# Mutating a nanobody against an acyl carrier protein

The target was an acyl carrier protein from Actinomycetes.

Target sequence: MSRNEGNGDFDVNEEELRRSIASGDLEERKRLLQETIRTHAAALLSLSSIDEDSNFLELGLNSLSAIELTKNLMKITDMEIPLVTIVDHPTPAQLASHLAEEYDRASEGVTQ

Starting nanobody, numbered sequentially rather than by an antibody scheme: EVQLVESGGGLVQAGGSLRLSCVASGITISNDIMAWYRQPPGNERDWVATIFDKYTLYADSVKGRFTVSRDNAKNTLYLQMNSLEPEDTATYYCWDTDNKIWGQGTLVTVSS

Predicted structure:
Amino acid sequence: MSRNEGNGDFDVNEEELRRSIASGDLEERKRLLQETIRTHAAALLSLSSIDEDSNFLELGLNSLSAIELTKNLMKITDMEIPLVTIVDHPTPAQLASHLAEEYDRASEGVTQ
Amino acid sequence: EVQLVESGGGLVQAGGSLRLSCVASGITISNDIMAWYRQPPGNERDWVATIFDKYTLYADSVKGRFTVSRDNAKNTLYLQMNSLEPEDTATYYCWDTDNKIWGQGTLVTVSS
């Protein structure tokens, strides 16, 4: 991470999102993750928007773009998100629900 | 009748700042997912930033330099652009994701 200004996080406004995901209930966590996924997936697909039920793999999200999507999601969740998760949950709604539930499980101290 | 009108573009030297405005009429944008896109000369439209609720997301190329915000009382979306680089030269467009409406764009030219 290059810091020519010396600020802590380069994602200052995204830190509020990160905090809200951590402190929110399951429903808020799903909502925030869904909008984040919709935004990044649309950008990676060169689209202005995608619907929450749009299958972004069918819309052409490739492996490099899928890796970039997981990277963006790991930044705000502090979860490890293997690429197979994207393949198994290829819509914003499915992926958001899965990640929100995994977040909840991880915060309960589950080791698996 | 329903429209988004951008303003604030112009010619600025590298390292300078500009603030873009997008005024909405015929709709209320306070609860909408709003975004800025830009189209460099001869290139496709690229995502810049998105705001939903109090949360903001940014393309990596503008993080730390650009800030999206809105003033609900004025029904206006803003993009504060600092530390401008020649690569930021583009026509900047306001996008309402919920109503699927583009503004007409405002040209930003950054000279070296």

All structures and binding outcomes here were computed, and none was measured experimentally.

## 1. Ile33Phe

Carrying Ile33Phe, the binder was predicted to bind far more weakly than the parent sequence, initially the starting nanobody. Ile33, in the CDR1 loop, had only grazed target Glu35 and Arg38. The mutant could not be placed reliably, perhaps because the ring needed more room, and it was dropped.

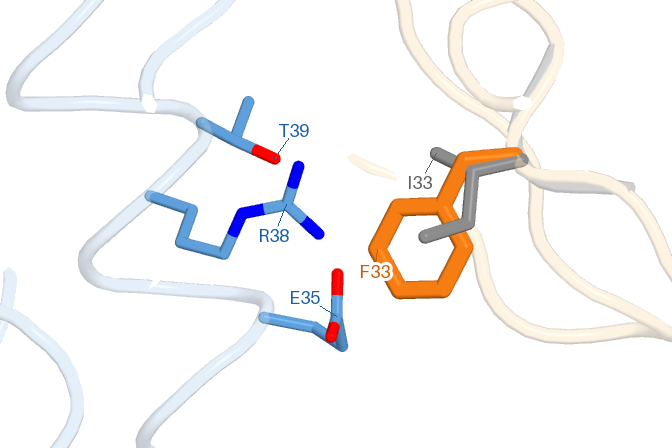
Ile33Phe overlaid on the parent pose, with the old side chain gray, the new one orange, and target Glu35, Arg38 and Thr39 blue. The close-ups each come from a single predicted structure, whose polar contacts are dashed; only those that persist from model to model count as bonds in the text.

## 2. Phe52Thr + Leu57Met

When Phe52Thr + Leu57Met was introduced, predicted binding weakened sharply. In the binder's CDR2 loop, Phe52 had rested against target Glu35, and Leu57 against target Thr36 and Thr39. Either losing the ring or exchanging leucine for flexible methionine could explain why no dependable complex emerged.

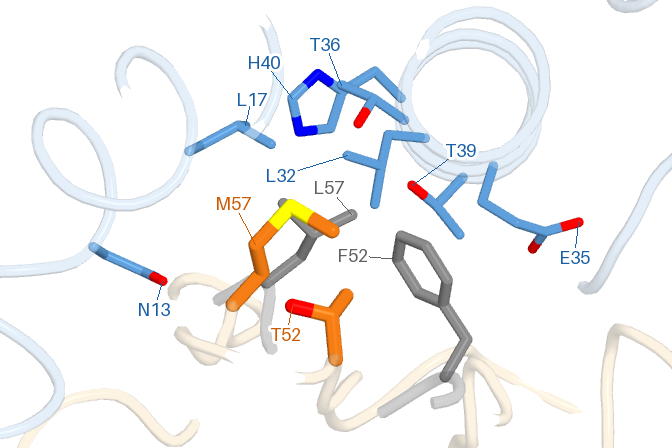
Phe52Thr + Leu57Met near target Leu32, Glu35, Thr36 and Thr39.

## 3. Leu57Gln

Following Leu57Gln, the target was predicted to be bound far worse than by the parent sequence. No clear binding mode remained. Target Thr36 and Thr39 each carry a methyl group, so leucine's hydrocarbon probably suited them better than a polar amide.

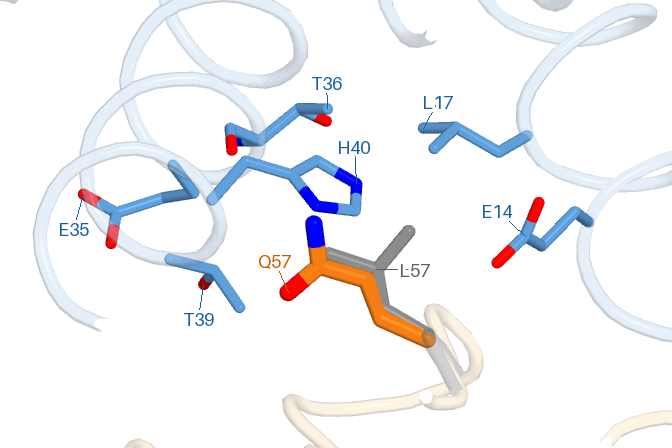
Leu57Gln overlaid on the parent pose, near target Leu17, Thr36 and Thr39.

## 4. Tyr55Val + Thr56His

For Tyr55Val + Thr56His, the computed call was much worse. Binder Tyr55 had covered target Glu16, Leu17, Ser20 and Leu32 and hydrogen-bonded to Ser20, while binder Thr56 had hydrogen-bonded to target Asn13. The mutant's placement was uncertain. Valine may have been too short for that patch, although histidine could also have been responsible.

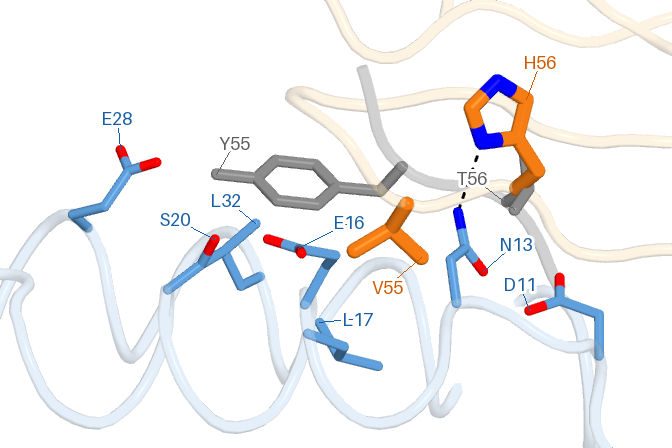
Tyr55Val + Thr56His near target Asn13, Glu16, Leu17, Ser20 and Leu32.

## 5. Phe52Ala

With Phe52Ala, the binder formed a far weaker modelled interaction than the parent sequence did. Alanine removed the ring lying against target Glu35, and no convincing complex remained. Even glutamate has methylene groups for a ring to cover, and that packing apparently mattered.

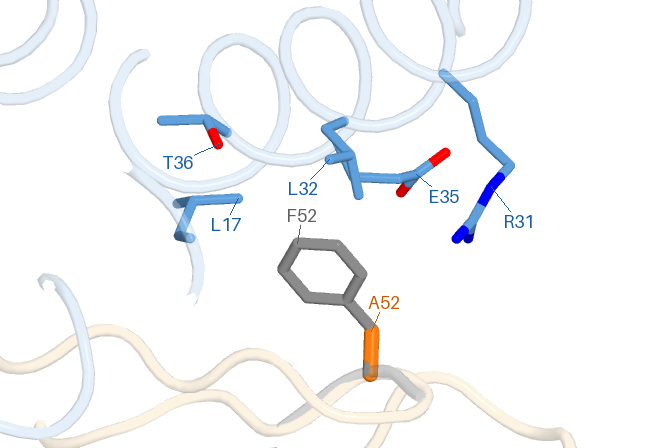
Phe52Ala overlaid on the parent pose, near target Leu32, Glu35 and Thr36.

## 6. Leu57Tyr + Tyr58Asn

Once Leu57Tyr + Tyr58Asn was introduced, predicted binding fell steeply. The binder had no well-defined position. Tyrosine may have crowded target Thr36 and Thr39, but the binder also lost the Tyr58 ring that had touched target Asn13, so the cause was unresolved.

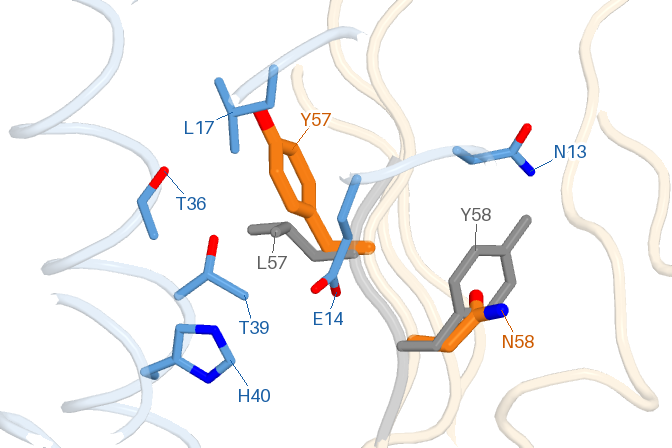
Leu57Tyr + Tyr58Asn overlaid on the parent pose, near target Asn13, Thr36 and Thr39.

## 7. Asn31Asp

After Asn31Asp, the target was predicted to be bound far better, and this mutant replaced the starting nanobody as the parent sequence. The mutation added a negative charge to CDR1 with little change in shape. Neither side chain touched the target consistently, so direct contacts did not explain the gain.

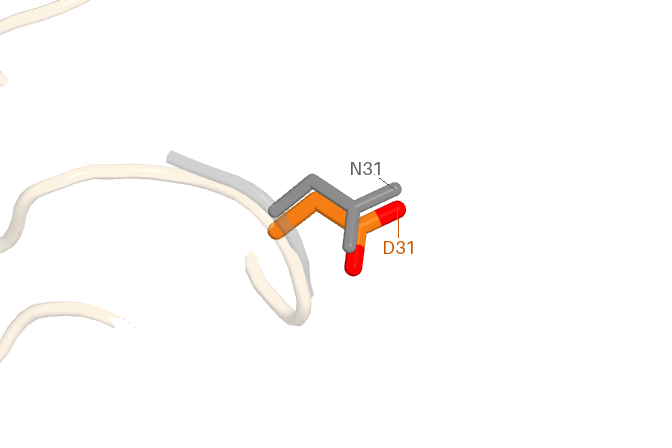
Asn31Asp, with no target residue near enough to be drawn.

## 8. Thr56Trp + Trp95Ser

The prediction for Thr56Trp + Trp95Ser was far worse binding. In the parent sequence, Thr56 had hydrogen-bonded to the backbone of target Asn13. Trp95, in CDR3, had leaned on target Ser48 and hydrogen-bonded to its backbone. Added bulk at one site or a missing indole at the other could have left the complex so poorly defined.

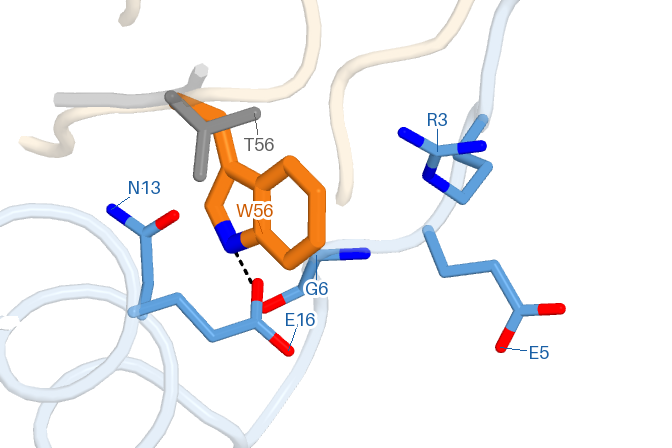
Thr56Trp near target Arg3, Glu5, Asn13 and Glu16.

## 9. Leu57Phe

Carrying Leu57Phe, the binder had a much weaker predicted interaction than the parent sequence. In that parent, Leu57 nestled among target Glu14, Leu17, Thr36 and Thr39, whereas the mutant had no reliable fit. Phenylalanine is also hydrophobic, which suggested that size and shape mattered too.

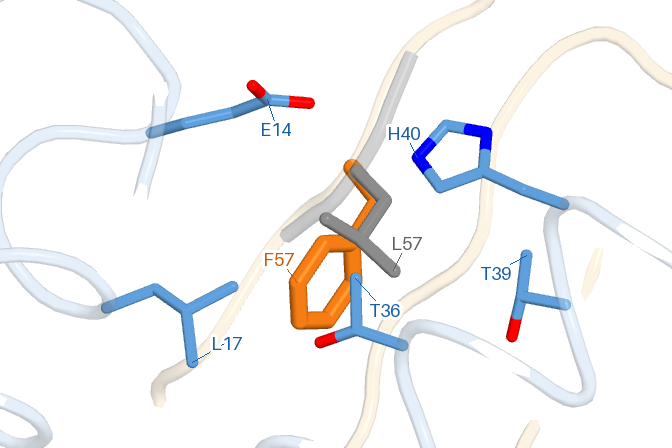
Leu57Phe overlaid on the parent pose, near target Glu14, Leu17, Thr36 and Thr39.

## 10. Phe52Arg

Introducing Phe52Arg greatly weakened predicted binding. Arginine might in principle have paired with target Glu35, but no trustworthy arrangement appeared. An opposite charge seemed a poor substitute for the ring's packing, and nearby target Arg31 may have repelled it.

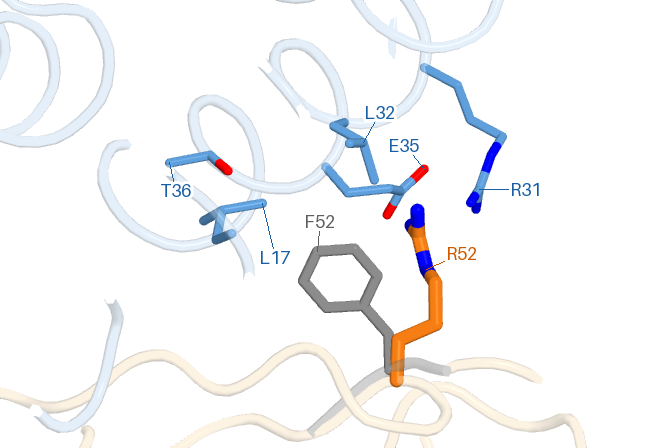
Phe52Arg overlaid on the parent pose, near target Arg31, Leu32 and Glu35.

## 11. Leu57Asn

Following Leu57Asn, the target was expected to be bound far less well than by the parent sequence. The model found no secure orientation. Asparagine branches like leucine but is polar, and burying its amide against target Leu17, Thr36 and Thr39 would probably have cost hydrogen bonds to water.

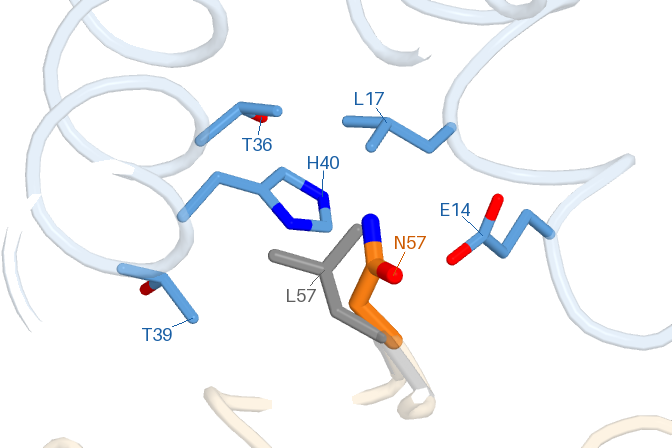
Leu57Asn overlaid on the parent pose, near target Glu14, Leu17, Thr36 and Thr39.

## 12. Tyr55Arg

For Tyr55Arg, the computed call was far worse. Although target Glu16 offered a possible salt bridge, the mutant could not be positioned with confidence. Target Leu17 and Leu32 belonged to the same patch and likely favored an aromatic face over a charged chain.

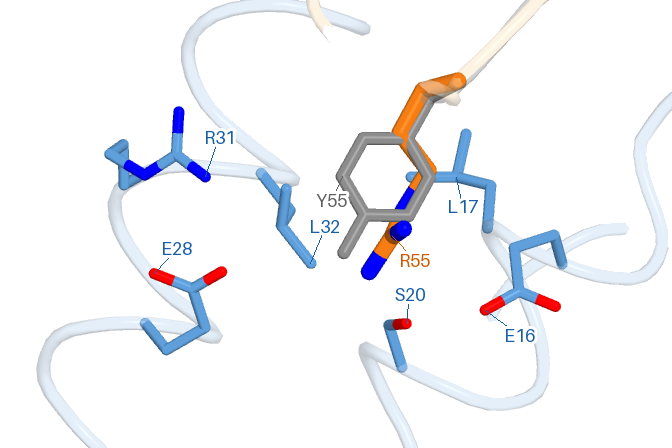
Tyr55Arg overlaid on the parent pose, near target Glu16, Leu17, Ser20 and Leu32.

## 13. Ile33Phe + Asp53Glu

With Ile33Phe + Asp53Glu, the binder's predicted interaction was far weaker than that of the parent sequence. Binder Ile33 had pressed against target Glu35, and binder Asp53 had formed a salt bridge with target Arg31. No credible complex remained. Ile33Phe alone had done similar damage earlier, so this said little about the longer acid.

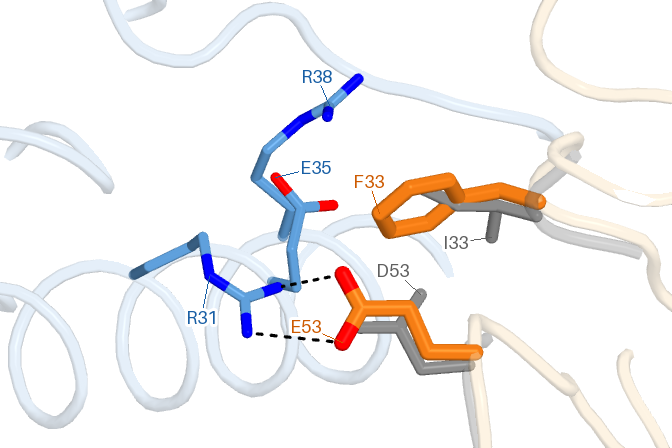
Ile33Phe + Asp53Glu near target Arg31, Glu35 and Arg38.

## 14. Ile33Val + Tyr55Phe

When Ile33Val + Tyr55Phe was introduced, predicted binding improved, and both mutations joined Asn31Asp in the parent sequence. Binder Val33 still met target Glu35, and binder Phe55 still covered target Glu16, Leu17, Ser20 and Leu32, though without the hydrogen bond to Ser20. Binder Thr56 also lost its bond to the backbone of target Asn13, and binder Leu57 its contact with target Glu14.

A less polar ring may have suited the leucines, or the smaller valine may have fitted more easily. Neither mutation was tested alone.

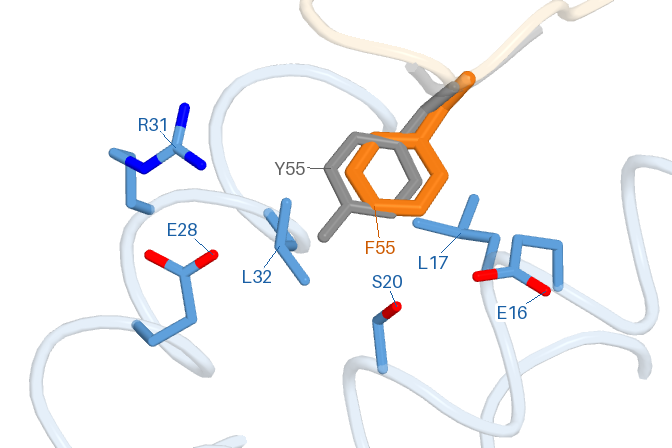
Tyr55Phe near target Glu16, Leu17, Ser20 and Leu32.

## 15. Asp31Gly + Thr97Ala

Following Asp31Gly + Thr97Ala, the target was predicted to be bound worse than by the parent sequence. Binder Thr97, in CDR3, had brushed target Arg38 and Ser49, whereas alanine made no lasting contact. Binder position 31 had none before or after. Its lost charge, glycine's flexibility or the shortening at 97 could each have contributed.

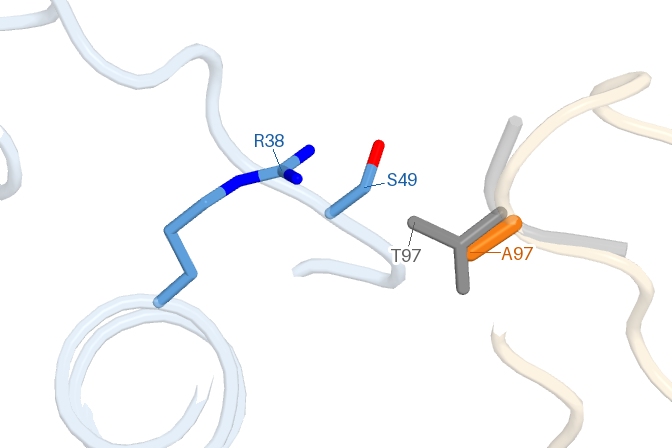
Thr97Ala near target Arg38 and Ser49.

## 16. Asp31Asn + Thr97Asp

For Asp31Asn + Thr97Asp, the prediction was essentially no difference, and the parent sequence was kept. Binder Asp97 gained a salt bridge with target Arg38 and a hydrogen bond to target Ser49, but sat near the similarly charged target Glu35. Binder Asn31 made no persistent contact. Reversing the earlier mutation at 31, or the repulsion, may have offset the new bonds.

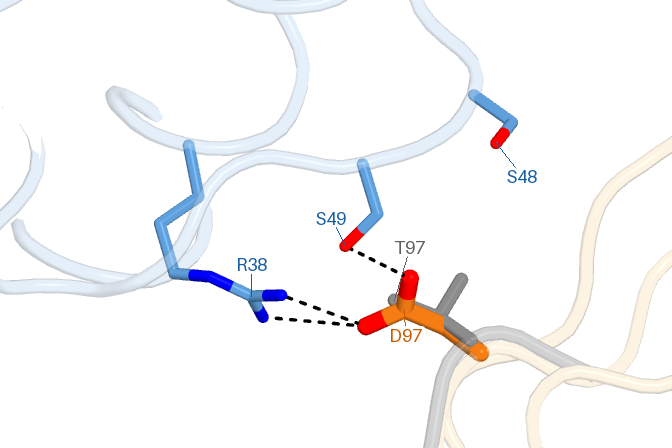
Thr97Asp near target Arg38, Ser48 and Ser49.

## 17. Phe52His + Lys54Asn

Carrying Phe52His + Lys54Asn, the binder was predicted to bind much more weakly than the parent sequence. Its location on the target became uncertain. Histidine offered target Glu35 a smaller, more polar ring, while asparagine could not preserve the salt bridge between binder Lys54 and target Glu16. Either might have sufficed.

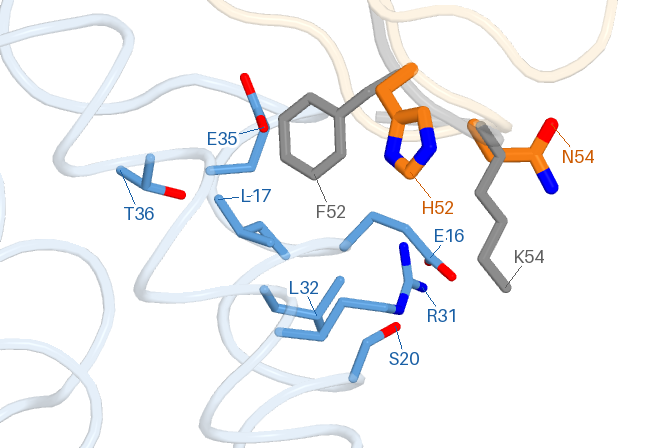
Phe52His + Lys54Asn overlaid on the parent pose, near target Glu16, Leu32 and Glu35.

## The final design and what the target favored

The best design carried Asn31Asp + Ile33Val + Tyr55Phe. Its interface was modelled with confidence, and it was predicted to bind far better than the starting nanobody.

Final sequence: EVQLVESGGGLVQAGGSLRLSCVASGITISDDVMAWYRQPPGNERDWVATIFDKFTLYADSVKGRFTVSRDNAKNTLYLQMNSLEPEDTATYYCWDTDNKIWGQGTLVTVSS

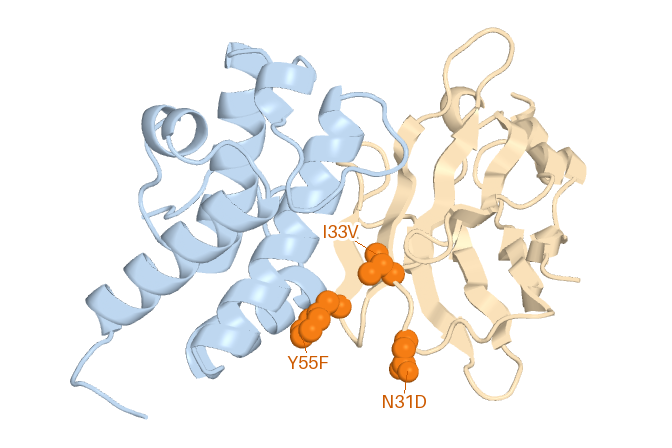
The final complex, with the target pale blue, the binder pale orange and the mutated side chains as orange spheres.

The predictions favored close, largely nonpolar packing of CDR2 against the target's helices. That meant phenylalanine at binder position 52 against target Glu35, an aromatic ring at 55 over target Leu17 and Leu32, and leucine at 57 against target Thr36 and Thr39. In CDR1, they favored valine or isoleucine at 33, and aspartate at 31 despite its lack of steady contact.

Around this core, binder Asp53, Lys54 and Lys63 formed salt bridges with target Arg31, Glu16 and Glu14, respectively. Binder Trp47 covered target Thr39, His40 and Ala43, while binder Tyr37, Trp95 and Trp102 gathered around target Ser48. None was mutated alone, so their individual importance remained unknown.

The predictions argued against phenylalanine at binder position 33, amides or rings at 57, and trading the rings at 52 or 55 for small or positively charged side chains, even beside a target glutamate.